Engineer: The target is a DsrE family protein from Pygmaiobacter massiliensis.

Target sequence: MIKAVFHIDDAERWQMVFKNVENLLAYYADKSELAQIEIVSNGNAVVPLAQKDVAFSAAVETLTQKDVLVCACANALRGWEISAKDLLPNVNIVPAGVVELVEKQRDGYAYIKP

Starting minibinder: QHHQSEQQQEKQYIQRYLRIMQQIRQNRSRKLSEAEQIKQLEKAIKELQQLARELKNSKDPVLRELYQMVQRKIRKLRRELRRAKRRLRRARSQ

The two are predicted to dock like this:
Amino acid sequence: MIKAVFHIDDAERWQMVFKNVENLLAYYADKSELAQIEIVSNGNAVVPLAQKDVAFSAAVETLTQKDVLVCACANALRGWEISAKDLLPNVNIVPAGVVELVEKQRDGYAYIKP
Amino acid sequence: QHHQSEQQQEKQYIQRYLRIMQQIRQNRSRKLSEAEQIKQLEKAIKELQQLARELKNSKDPVLRELYQMVQRKIRKLRRELRRAKRRLRRARSQ
Repeated sequence: MIKAVFHIDDAERWQMVFKNVENLLAYYADKSELAQIEIVSNGNAVVPLAQKDVAFSAAVETLTQKDVLVCACANALRGWEISAKDLLPNVNIVPAGVVELVEKQRDGYAYIKP
Repeated sequence: QHHQSEQQQEKQYIQRYLRIMQQIRQNRSRKLSEAEQIKQLEKAIKELQQLARELKNSKDPVLRELYQMVQRKIRKLRRELRRAKRRLRRARSQ
């Protein structure tokens, strides 16, 4: 089983993150190997998770249906005045993005910041 | 040979899990009636439960992880099933 945590802190990097996550999933599925993938967003990268853009929302939904965890840092959400009810479906809130990143790396997740 | 036989078993279970997940995604992309959605969710849960029973006592670390993933997915689908059943009941009560 491979485990990867993607860190995004800049909203402009979402498309690269989506592409890299999809490529990773396709590669290991072709090899019949399990992949556990998480995306941790902080900084202004949390903003698109609340904007309801159709294409962005569809991309997130596609990943969550493949069991990719999409996470938003609570501290970043508060700084951008985004409430939990404004988030896309199936986005998880983590108390602190940096703690989530550390704990996942302790659990054997490769750290990737595209 | 023993490692190769374990790797073959691992791949077969993983492939089975991935096929179930793909079918769930395909069903979500279709415009199914609420009653048909319920039927497909029940079928997926049944398939995952059978997979979980076969994995339950495995000592293979990879299959232990798959077992946990299967159990988490069953819980997610059961919540989805309950919501779908509530929606259907409300529609029929009006």

Analyst: All structures and binding effects discussed here are computed, not measured.

Engineer: What does the first trial, E65V in the binder's helix 3, do?

Analyst: It is predicted to strengthen binding greatly, and becomes the incumbent, the design that further swaps build on. Glu65 lies against the target's Met1 and forms a salt bridge with its Lys3. Valine gives up that bridge, keeps Met1 and adds target Leu34 and Gln36. The binder's Val62 also gains contact with target Leu34, and its Met69 with target Asp67. A compact nonpolar side chain probably suits the greasy Met1 and Leu34 patch better than a charge does.

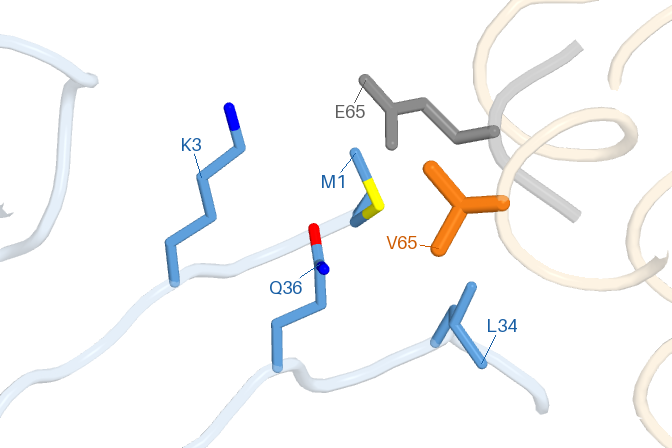
E65V with target Met1, Lys3, Leu34 and Gln36, showing the old side chain in gray, the new one in orange and target residues in blue. Each close-up shows one of several predicted models, with close polar atoms joined by dashes; some don't hold up in repeat predictions, and the text doesn't count them.

Engineer: And K76Q, farther along helix 3?

Analyst: That comes out behind in the prediction, so lysine stays. Lys76 only grazes target Asn90, and glutamine has no lasting contact. So faint an interaction hardly explains the loss.

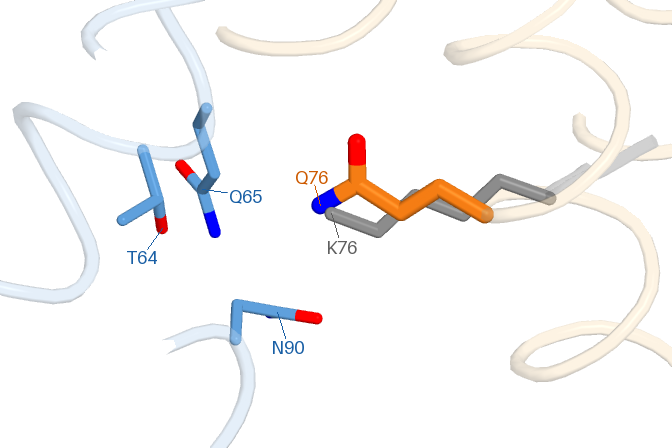
K76Q with target Thr64, Gln65 and Asn90.

Engineer: How about Q49K in helix 2?

Analyst: Predicted binding is essentially unchanged, and the incumbent stands. Neither side chain engages the target consistently.

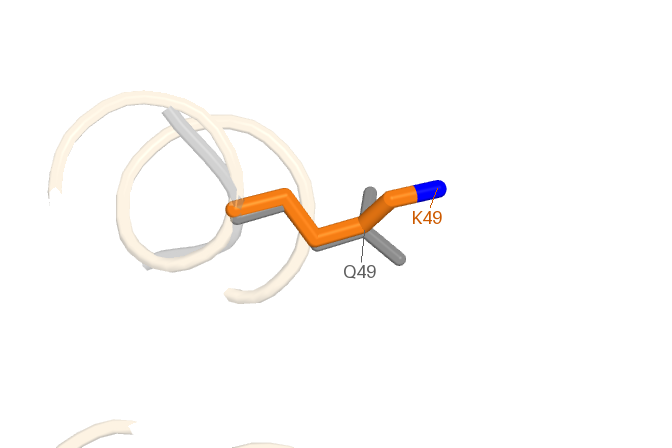
Q49K, with no target residue near enough to draw.

Engineer: What happens with R25V in helix 1?

Analyst: It is predicted to bind better and is carried forward. Arginine and valine both rest against target Lys66, so the new contacts arise elsewhere: binder Tyr17 settles against target Asp67, and binder Arg28 forms a salt bridge with target Glu61. Removing a long, positive side chain beside a lysine may ease repulsion and let its neighbors fit more closely.

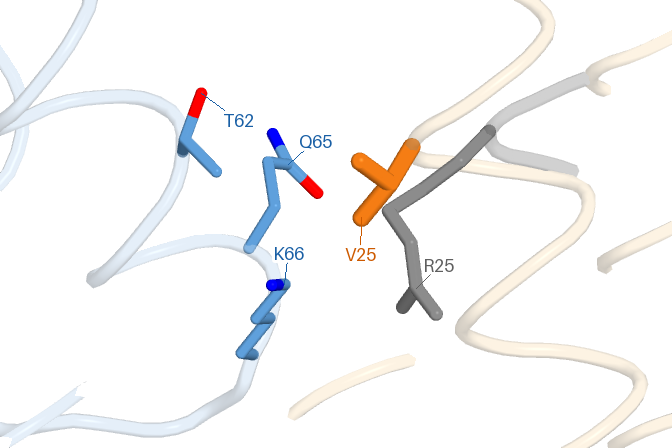
R25V with target Thr62, Gln65 and Lys66.

Engineer: What does reversing a charge with K76E do?

Analyst: The swap is predicted to weaken binding and is dropped. In this incumbent, Lys76 brushes target Thr64, Gln65 and Asn90, while glutamate brushes only Thr64. A negative charge may be unwelcome on a face of the target that carries Glu61 and Asp67, though these light contacts cannot establish that.

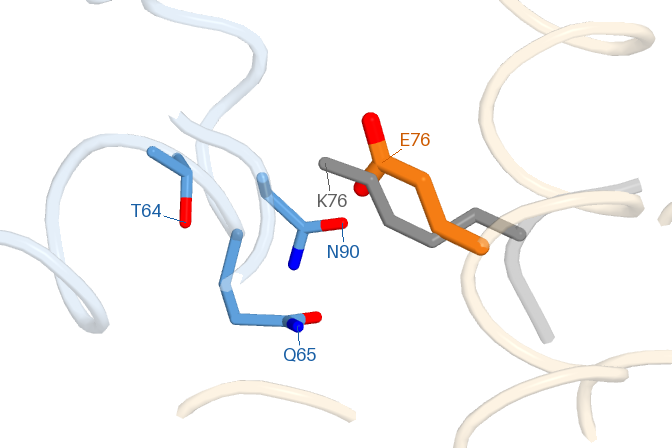
K76E with target Thr64, Gln65 and Asn90.

Engineer: How does V62L in helix 3 fare?

Analyst: It is predicted to bind worse, so Val62 remains. Leucine keeps valine's contact with target Leu34 and also reaches target Met1. The contacts alone don't explain the result, but the larger side chain may fit awkwardly.

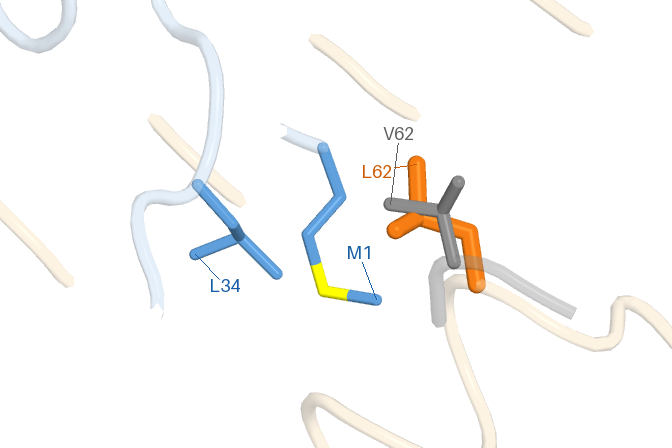
V62L with target Met1 and Leu34.

Engineer: And K76Q, now with Val25 in place?

Analyst: Again it comes out behind in the prediction and is set aside. Glutamine skims target Thr64, Gln65 and Asn90, just as lysine does. Binder Arg28 gains a hydrogen bond to target Gln65, but binder Tyr17 no longer presses against target Asp67, which may be a poor exchange.

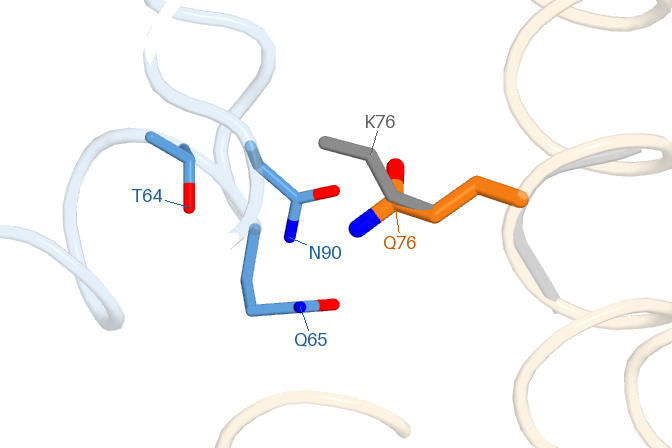
K76Q beside target Thr64, Gln65 and Asn90.

Engineer: What about I14M in helix 1?

Analyst: It is predicted to bind far worse, and the incumbent holds. Ile14 nestles against the target's loop at Ser32, Glu33 and Leu34. With methionine, the prediction yields no reliable bound arrangement, so there are no new contacts to interpret. The loop may need isoleucine's short, branched shape as well as its nonpolar character.

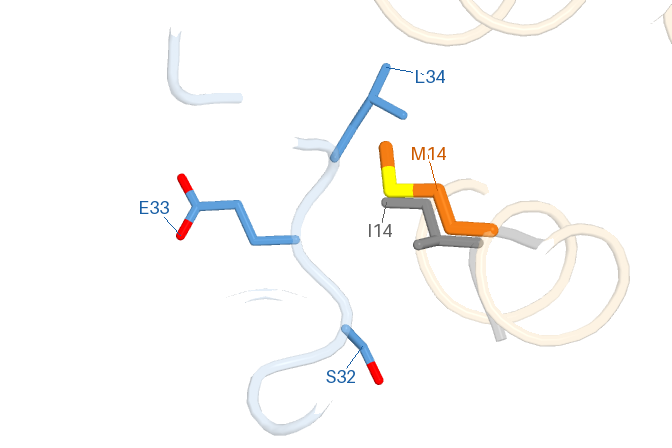
I14M with target Ser32, Glu33 and Leu34.

Engineer: What comes of M21R in the same helix?

Analyst: This one comes out ahead in the prediction and becomes the incumbent. Met21 lies against target Gln65 and Lys66. Arginine loses the Gln65 contact but stays against Lys66, hydrogen bonds to its backbone and forms a salt bridge with target Asp67. Binder Lys76 also gains a hydrogen bond to target Thr64. Arginine's long stem probably replaces some of methionine's packing, while its charged tip finds partners that methionine cannot use.

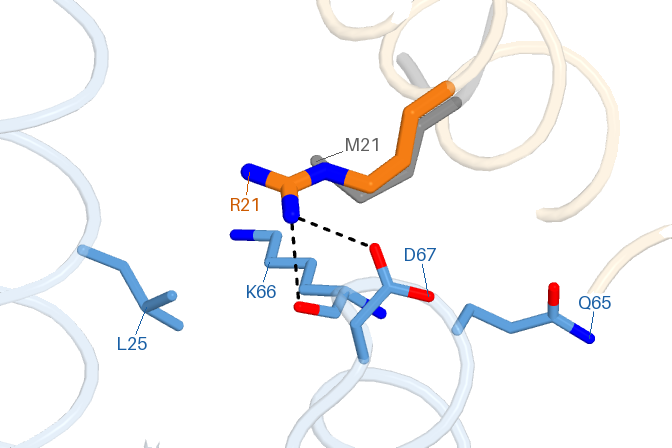
M21R with target Leu25, Gln65, Lys66 and Asp67.

Engineer: With Arg21 present, what does K76Q do?

Analyst: It comes out about level in the prediction, and lysine is retained. Glutamine exchanges lysine's hydrogen bonds to target Thr64, including its backbone, for packing against target Asn90. Binder Ile14 also loses touch with target Glu33. The changes may offset one another, and they show how a swap's predicted cost can depend on the design around it.

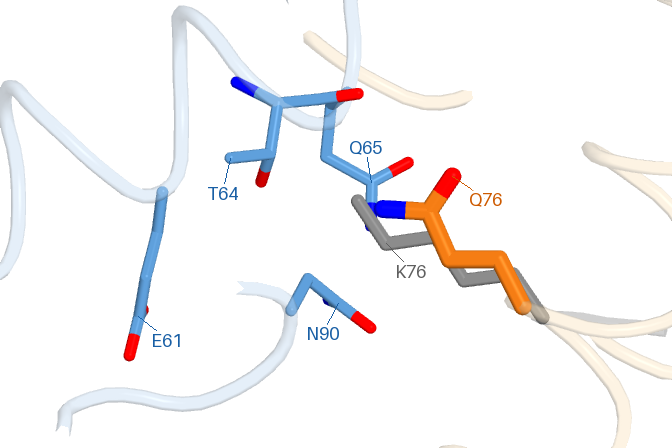
K76Q with target Glu61, Thr64, Gln65 and Asn90.

Engineer: And S29Q in helix 1?

Analyst: Predicted binding hardly moves, so the swap is not kept. Serine has no stable contact, and the longer glutamine only just reaches target Thr62, apparently too lightly to matter.

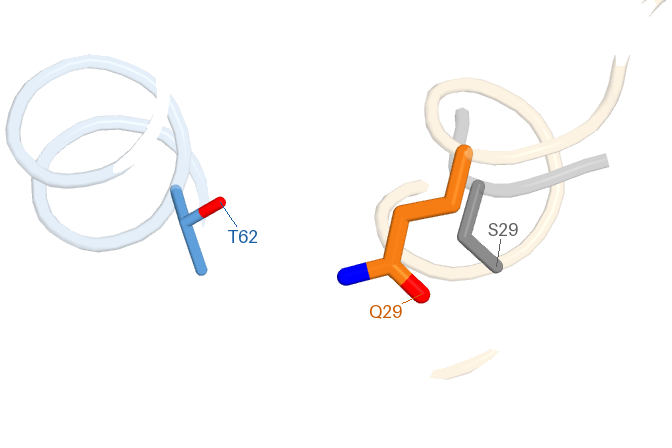
S29Q with target Thr62.

Engineer: How about Q15R, also in helix 1?

Analyst: It roughly ties with the incumbent in the prediction, and Gln15 stays. Glutamine both leans on target Ser32 and hydrogen bonds to it, whereas arginine keeps only the hydrogen bond. Either polar side chain seems able to serve that role.

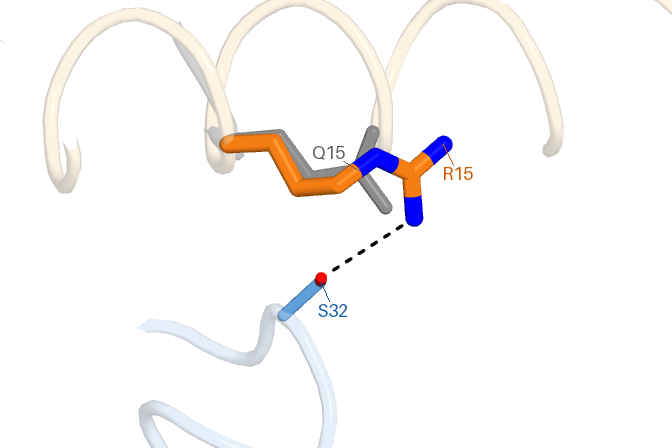
Q15R with target Ser32.

Engineer: Back in helix 3, what does V65N do?

Analyst: It is predicted to weaken binding, so valine is kept. Val65 now touches target Met1 and Gln36, while asparagine keeps only Met1, and binder Val62 parts from target Leu34. Asparagine is close to valine in size but polar. Together with the glutamate comparison, that suggests this position prefers a nonpolar side chain.

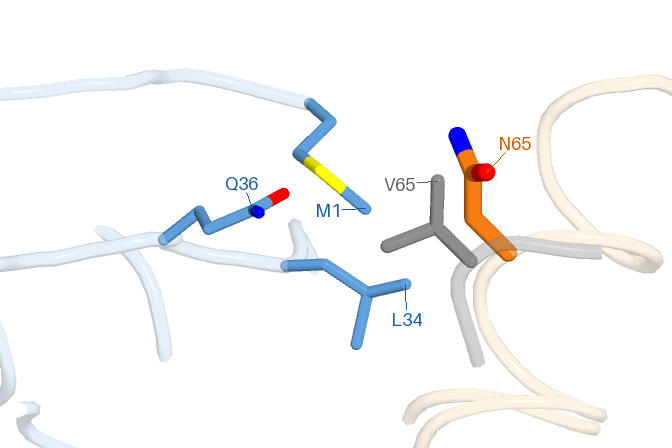
V65N with target Met1, Leu34 and Gln36.

Engineer: What is the result for I14R?

Analyst: It comes out far behind in the prediction and is discarded. Isoleucine fits against target Ser32, Glu33 and Leu34, while arginine packs only against Leu34 and hydrogen bonds to the Ser32 backbone. Binder Leu18 shifts from target Ala29 to Ser32 and Leu34, and binder Val62 and Met69 both lose Leu34. The new bond apparently cannot repay that disruption. As with methionine, a longer, flexible side chain seems a poor substitute for isoleucine.

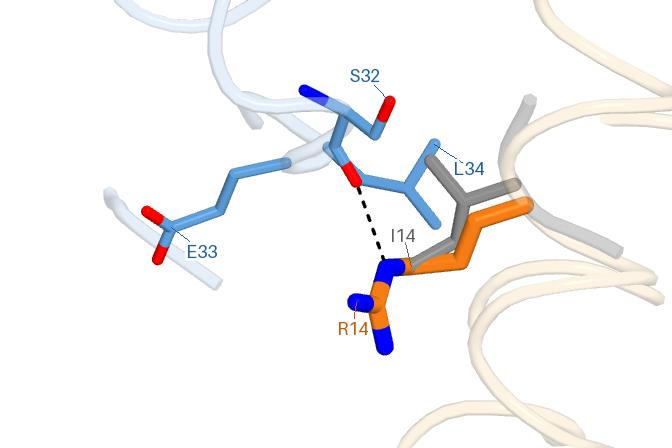
I14R with target Ser32, Glu33 and Leu34.

Engineer: And Q12R, nearby in helix 1?

Analyst: The prediction shows no real change, and the incumbent stays. Neither glutamine nor arginine holds a contact with the target there.

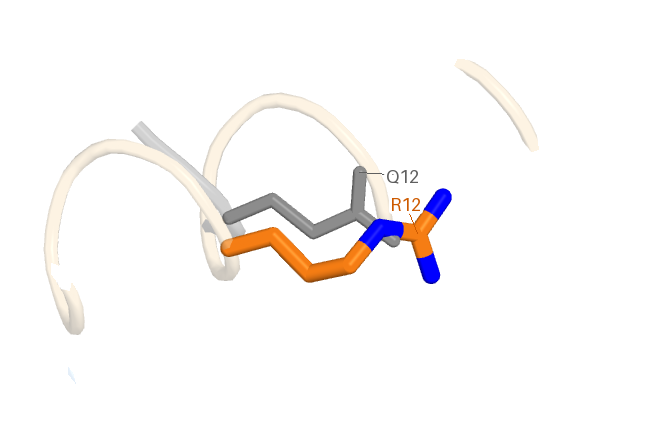
Q12R, with no target residue close enough to show.

Engineer: How does L18W in helix 1 fare?

Analyst: It is predicted to weaken binding sharply, so leucine remains. Leu18 sits against target Ala29, and tryptophan spreads across target Tyr28, Ala29, Ser32 and Glu33. However, binder Ile14 loses target Glu33, and binder Val25 loses target Lys66. The bulky ring may wedge helix 1 out of position even as it touches more of the target.

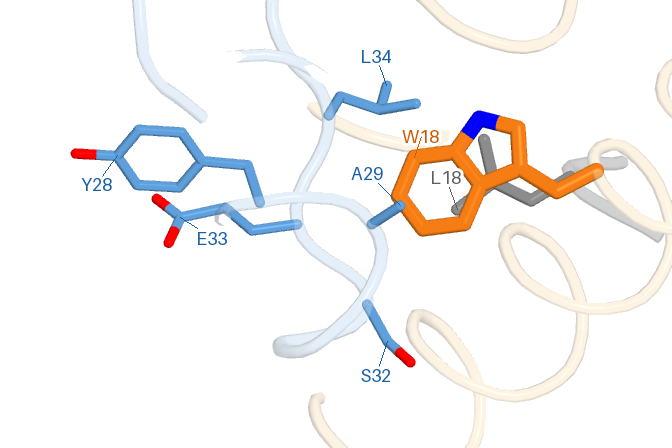
L18W with target Tyr28, Ala29, Ser32, Glu33 and Leu34.

Engineer: Which design is best overall?

Analyst: The one carrying M21R/R25V/E65V. It is predicted to bind far better than the starting design, and its interface is modelled with confidence.

Final sequence: QHHQSEQQQEKQYIQRYLRIRQQIVQNRSRKLSEAEQIKQLEKAIKELQQLARELKNSKDPVLRVLYQMVQRKIRKLRRELRRAKRRLRRARSQ

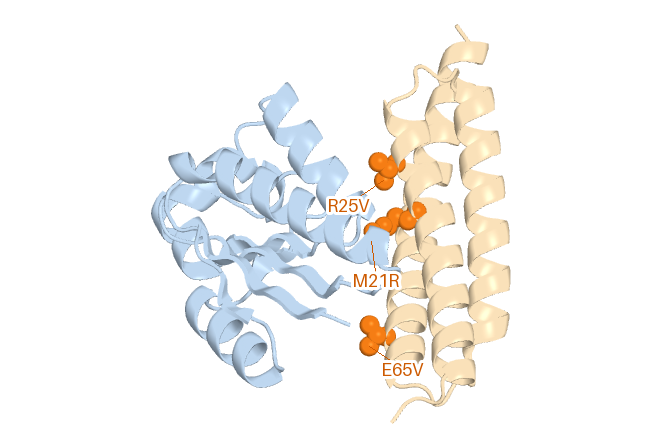
The final complex, with the target in pale blue, the binder in pale orange and the M21R/R25V/E65V side chains as orange spheres.

Engineer: What does this target want from a binder?

Analyst: The predictions favor helices 1 and 3 covering two patches. The first, around target Leu34, calls for closely fitted nonpolar side chains. The binder's Ile14, Val62, Leu66 and Met69 gather on that leucine, its Leu18 meets target Ala29, and its Val65 meets target Met1 and Gln36. At the edge, binder position 15 can hydrogen bond to target Ser32 with either glutamine or arginine.

The second patch, from target Glu61 to Asp67, favors well-placed positive charges and hydrogen bond donors. The binder's Arg21, Lys73 and Tyr17 engage Asp67, and its Arg28 pairs with Glu61. Beside target Lys66, however, binder position 25 does better with valine than arginine. Positions 17, 28, 66, 69 and 73 are never swapped, so their roles rest on modelled contacts alone.

The predictions argue against longer or bulkier side chains at binder positions 14, 18 and 62, polar or acidic ones at 65, and glutamate at 76, where glutamine at best matches lysine. Swaps at 12, 29 and 49 make little difference. Above all, they favor preserving the snug fit around target Leu34 over adding contacts with larger side chains.